The starting design is a 120-residue nanobody directed at a rhodanese-related sulfurtransferase from Anaeromyxobacter sp. All structures and outcomes here are computed predictions, untested by experiment.

Target sequence: MPMNVAPDATDELEWLQQWYASRCDGQWEHEKGVSIETIDNPGWRVMIDIDKDGFEKGDGVLEVVGDPPSEANQNIGGPDWMICRTQGARFIGAGDAGKLAAIIRCFREKVARAELAAKGEAK

Starting nanobody sequence: QVQLQESGGGLVQPGGSLRLSCAASGSSVRFDFSGWYRQTPGNQRELVATINNFGDTKYADSLKGRFTISRENAENTVYLQMNSLKPEDTAIYYCKYIRLGSGLDVDTYWGQGTQVTVSS

Structure prediction before any mutation:
Amino acid sequence: MPMNVAPDATDELEWLQQWYASRCDGQWEHEKGVSIETIDNPGWRVMIDIDKDGFEKGDGVLEVVGDPPSEANQNIGGPDWMICRTQGARFIGAGDAGKLAAIIRCFREKVARAELAAKGEAK
Amino acid sequence: QVQLQESGGGLVQPGGSLRLSCAASGSSVRFDFSGWYRQTPGNQRELVATINNFGDTKYADSLKGRFTISRENAENTVYLQMNSLKPEDTAIYYCKYIRLGSGLDVDTYWGQGTQVTVSS
């Protein structure tokens, strides 16, 4: 499948399963992993432990779509929104009810970029 | 409070170039995520380009290759270089700045908009 088309839930779920399996070493998975839950906006929240991946150097925003909910801006979110970020050793994504695959794709893209950056730095 | 100051809009001939700037100022300003959006009359605001604090960029598919988003961390400024401008690029261009809060909470700031007009 072309990598630049809209996210396909089947492709992204299958990739996430393989990513998770690749991180299991008999120790990490006892306290770390992936959580996916619904939130009452409505929408999705995805949290992924990334302490075994060397691609994050602290907190940051990876991607934003639309206007995510914000108490400070008195914004309850529109019908089309997503935010993906890192915080500590975690990826955190949230989005409206149609964004689960997009959140997983955002994580997948960050993993891919980190792998490319590591190859560029190998010299 | 963070304040955004946009500049660089104006009138330009087809094929020309413009560079938009969005400077963020205020207390404890840090660059976390920024983007440029545009809106034409009768249409919804559409994404043009984004840049995150890791330097990753994304562009609307229709603009690939003609526009470049970049940042200058020392001045808390985000730029949009627009080349090979076409009449259909005529729009009000808005910058958006996001500062991290706790959890998934962020503060979102919008500029007032700057008009770009490409005369046919």

Residues are numbered sequentially along each chain, without an antibody numbering scheme. The nanobody sits across the target strand running from G60 to V64. From CDR1, F33 lies over V61 to V64 of this strand, and D32 touches V61. In CDR2, N52 and N53 hydrogen-bond to the strand's backbone while F54 rests against it. Nearby, binder D56 pairs with target R113, and binder K58 with target E63 and E109. CDR3 extends the interface from the same strand to target R85 and the loop around S70.

## Variant 1: F33L+G103D

F33L+G103D is predicted to reduce affinity. Beforehand, binder F33 covers the central strand and the backbone of G103 hydrogen-bonds to target R85. The variant cannot be placed reliably on the target, and this comparison does not separate the loss of the ring from the replacement of glycine.

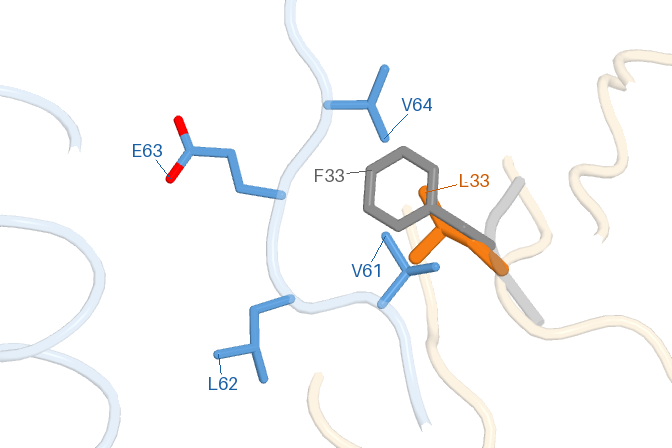
F33L is shown with the old side chain in gray, the new one in orange, and target V61 to V64 in blue. Only one of the repeated predictions is pictured each time, with dashes for its possible hydrogen bonds; some don't hold up in repeat predictions, and the text doesn't count them.

## Variant 2: K96M

Modeled next is K96M, which appears to impair binding. This CDR3 lysine forms a salt bridge with target D67 and a hydrogen bond to the backbone of G66. Methionine finds no stable contact, probably because it lacks the charged amine behind both interactions. Binder N52 also trades its packing against target L62 for a hydrogen bond to the V61 backbone.

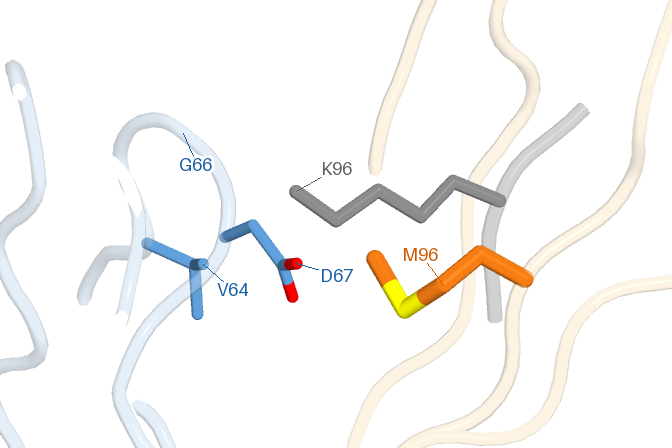
K96M is shown near target V64, G66 and D67.

## Variant 3: F33L+G103R

Predicted binding under F33L+G103R is severely impaired. No dependable pose remains to show what becomes of the strand packing or the backbone bond to target R85. Arginine may be repelled by R85, which would explain why this pair fares worse than the one containing aspartate.

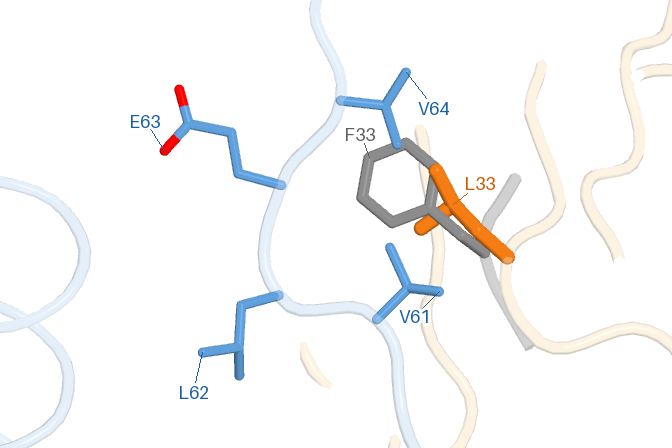
F33L, from F33L+G103R, is shown beside target V61 to V64.

## Variant 4: T108S

Relative to the best design so far, T108S leaves predicted complex formation about the same. This CDR3 threonine only grazes target D67 and N73, and serine still brushes N73, so the methyl group seems dispensable. Binder L100 loses contact with target G60 at no evident cost.

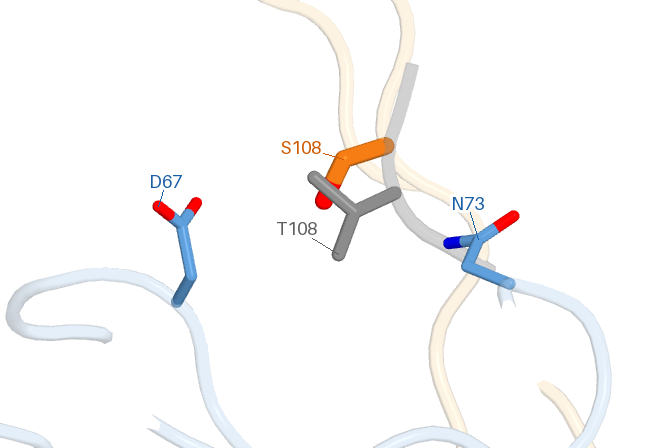
T108S is shown with target D67 and N73.

## Variant 5: I98K

The change I98K brings a steep decline in predicted binding. Isoleucine at this CDR3 position packs against target V64, whereas the lysine variant has no reliable placement. Putting a charge against a nonpolar side chain is a likely cost.

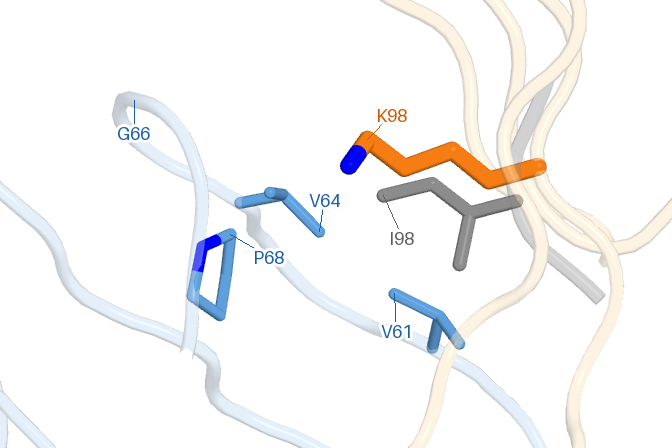
I98K is shown among target V61, V64, G66 and P68.

## Variant 6: N52Y

N52Y is predicted to reduce affinity greatly. The binder's asparagine both touches target L62 and hydrogen-bonds to its backbone. With tyrosine the pose becomes uncertain, plausibly because a large ring cannot fit so close to the strand.

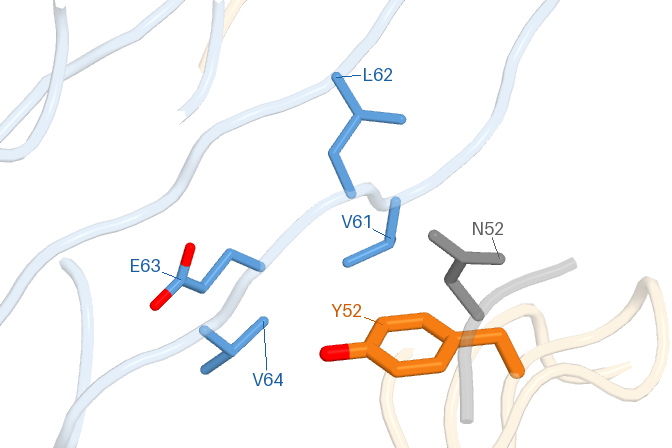
N52Y is shown beside target V61 to V64.

## Variant 7: F54N+K58R

When F54N+K58R is modeled, binding appears much weaker. Binder F54 originally covers target G60 and L62, and K58 bridges target E63 and E109. The variant yields no trustworthy arrangement. Lost nonpolar surface, altered salt-bridge geometry or both could be responsible.

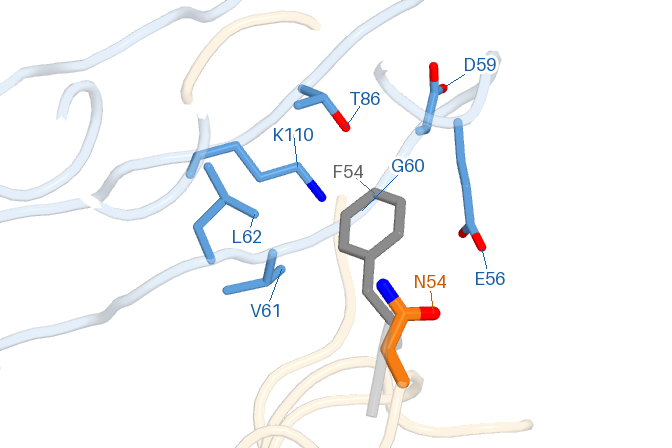
F54N is shown with target residues including G60, L62 and T86.

## Variant 8: I98L

Predicted binding under I98L is impaired. Binder I98 rests on target V64, and with leucine the complex is no longer well defined. Both side chains are nonpolar and equal in size, so shape, perhaps branching near the backbone, seems to matter.

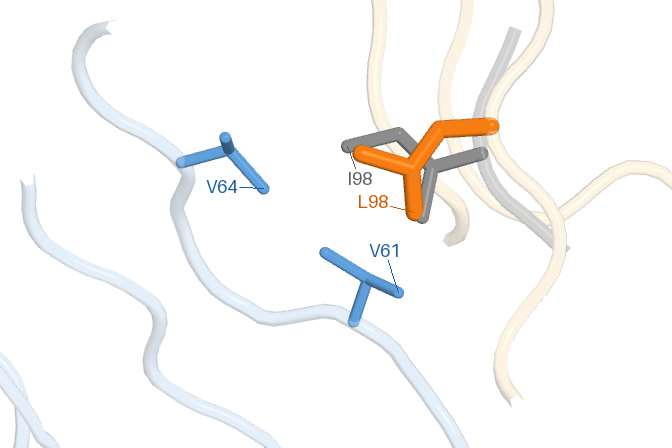
I98L is shown with target V61 and V64.

## Variant 9: F54Y

Compared with the best design so far, F54Y has little effect on predicted complex formation. Tyrosine retains the packing against target G60 and L62, touches target E56 and hydrogen-bonds to target T86. These additions bring no clear gain, and phenylalanine stays.

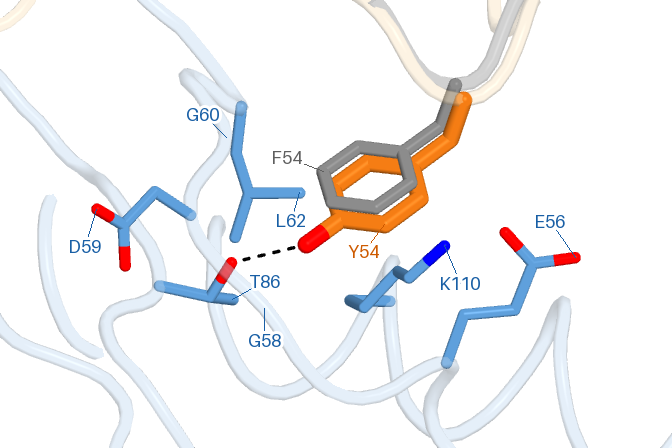
F54Y is shown with target residues including E56, G60, L62 and T86.

## Variant 10: F33L

F33L is now made alone, and predicted binding declines. Without the ring that spans target V61 to V64, the binder's placement is uncertain. Leucine probably covers too little of the strand, a deficit that may also contribute to both earlier pairs containing it.

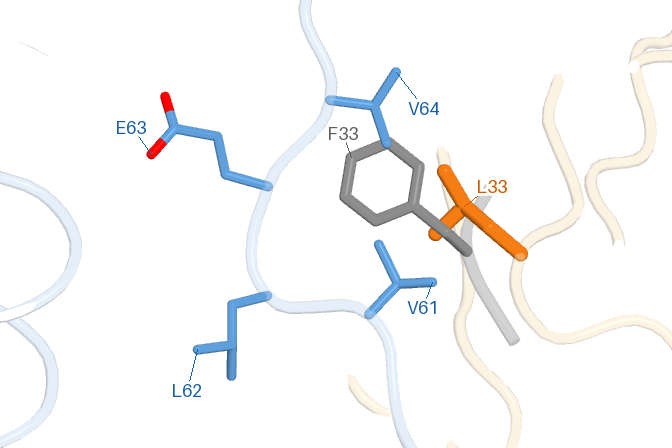
The single change F33L is shown against target V61 to V64.

## Variant 11: F33T

F33T is expected to reduce affinity sharply. No reliable pose emerges here either. Threonine is smaller and more polar than leucine, so its larger penalty fits a need for broad nonpolar coverage of the target strand.

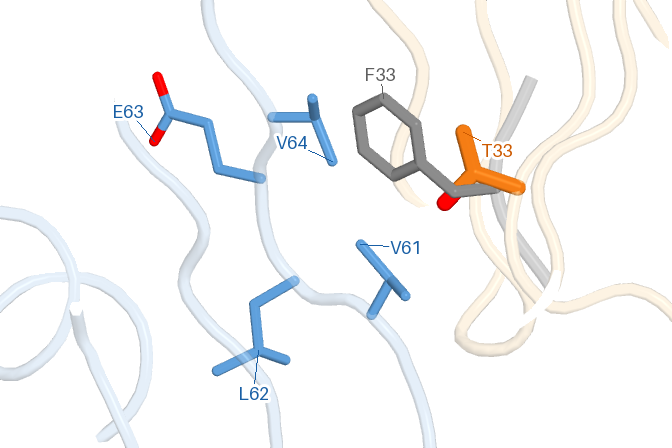
F33T is shown against target V61 to V64.

## Variant 12: F54I

Modeling F54I suggests severely impaired binding. The binder's ring had lain against target G60 and L62, and the isoleucine variant cannot be positioned with confidence. Since tyrosine is tolerated, the site seems to require a flat aromatic face as well as nonpolar character.

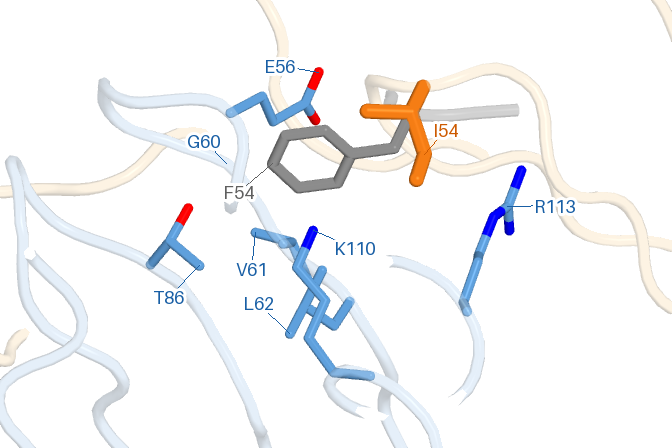
F54I is shown with target residues including G60, V61 and L62.

## Variant 13: D56E

Predicted binding under D56E is improved. The binder's aspartate pairs with target R113, while glutamate keeps that interaction and adds a salt bridge to target K110. Its extra methylene probably supplies the reach to both helix residues. Binder N53 also gains packing against target G60. D56E is carried forward.

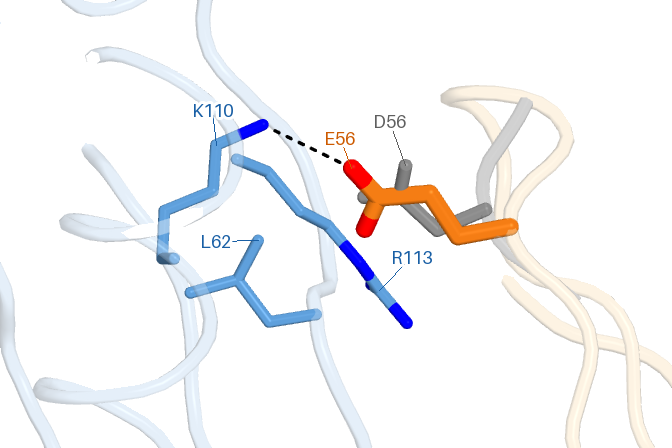
D56E is shown with target L62, K110 and R113.

## Variant 14: N53S

Relative to the best design so far, which carries D56E, N53S is predicted to favor complex formation. Asparagine touches target G60 and hydrogen-bonds to the V61 backbone. Serine preserves both interactions and adds packing and a backbone-to-backbone hydrogen bond with V61, suggesting that a smaller residue lets CDR2 settle closer. Although binder K58 loses its packing against target E63, N53S is kept.

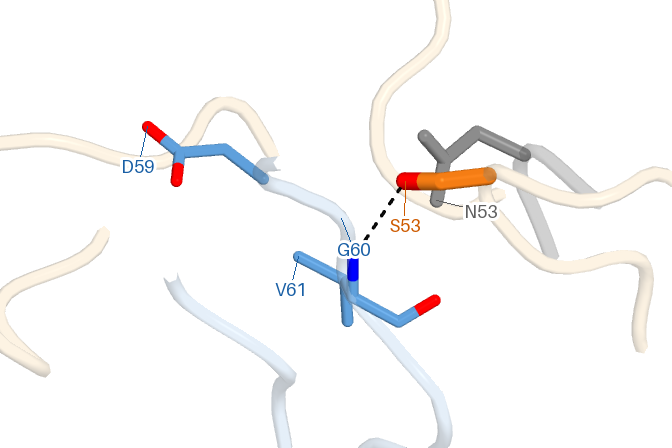
N53S is shown beside target D59, G60 and V61.

## Variant 15: N52D

With N52D added, predicted binding falls steeply. Aspartate still touches target L62 but loses the hydrogen bond to its backbone, presumably because it lacks asparagine's donor amide. Binder E56 also loses its salt bridge to target K110, and a backbone hydrogen bond gained between binder G101 and target R85 does not compensate.

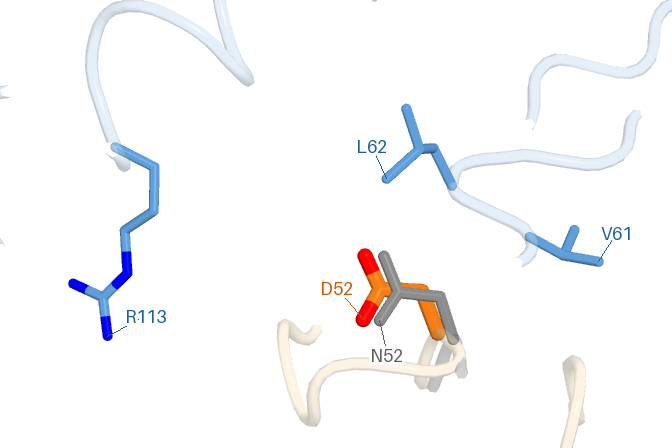
N52D is shown with target V61, L62 and R113.

## Variant 16: I98V+G101I

I98V+G101I is predicted to enhance affinity. Valine, branched near the backbone like isoleucine, maintains contact with target V64. Binder G101 only skims target R85, whereas I101 packs against target A72, and binder D32 regains contact with target V61. The added nonpolar contact may help, but neither change is tested alone. Both are carried forward.

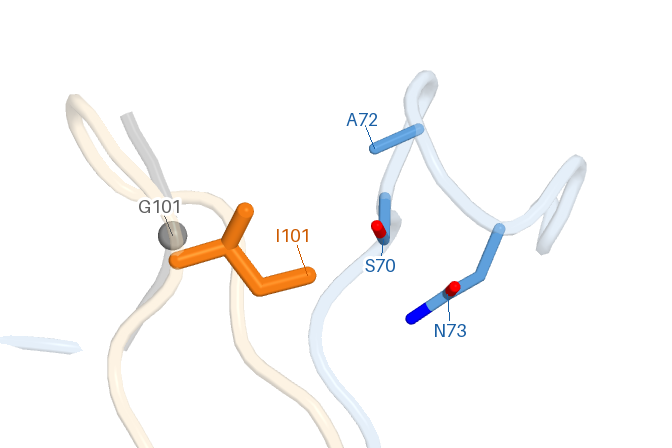
G101I is shown with target S70, A72 and N73.

## Variant 17: T57D

As modeled, T57D appears to leave binding essentially unaffected. Both residues at this CDR2 position make only glancing contact with target R113, and the new charge forms no salt bridge. Threonine is retained.

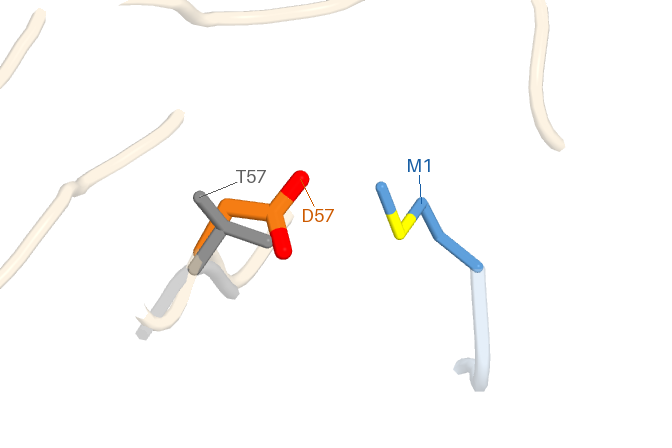
T57D is shown with target M1.

## The resulting design

The best design overall carries N53S+D56E+I98V+G101I. It is predicted to bind far better than the starting nanobody, with a confidently modeled interface.

Final nanobody sequence: QVQLQESGGGLVQPGGSLRLSCAASGSSVRFDFSGWYRQTPGNQRELVATINSFGETKYADSLKGRFTISRENAENTVYLQMNSLKPEDTAIYYCKYVRLISGLDVDTYWGQGTQVTVSS

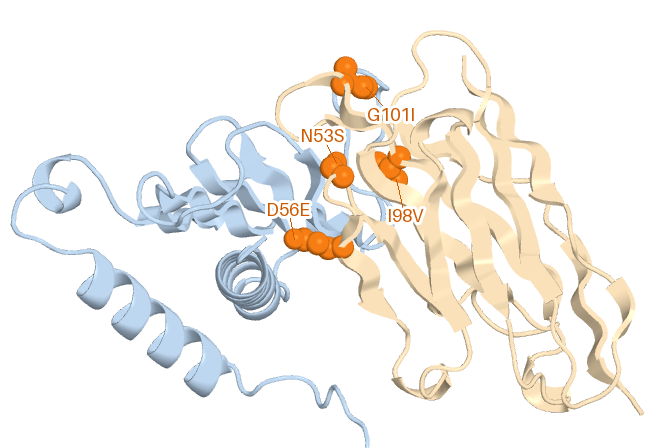
The final complex is shown with the target in pale blue, the binder in pale orange, and the side chains that differ from the start as orange spheres.

The predictions favor a binder that fits closely along the target strand from G60 to V64. Binder positions 33 and 54 do best with aromatic rings, with tyrosine also acceptable at 54. Asparagine at 52 and a small serine at 53 supply hydrogen bonds to the strand's backbone. Position 98 suits a nonpolar side chain branched near the backbone, and valine there is favored in combination with isoleucine at 101.

Around this core, the predictions favor glutamate at binder position 56, long enough to reach target K110 and R113, and lysine at 96, which bonds to the target backbone at G66. Binder K58 retains its salt bridges to target E63 and E109, although it is never changed alone. The predictions argue against removing either ring, placing a bulky or acidic residue at 52, putting lysine or leucine at 98, or giving up the amine at 96.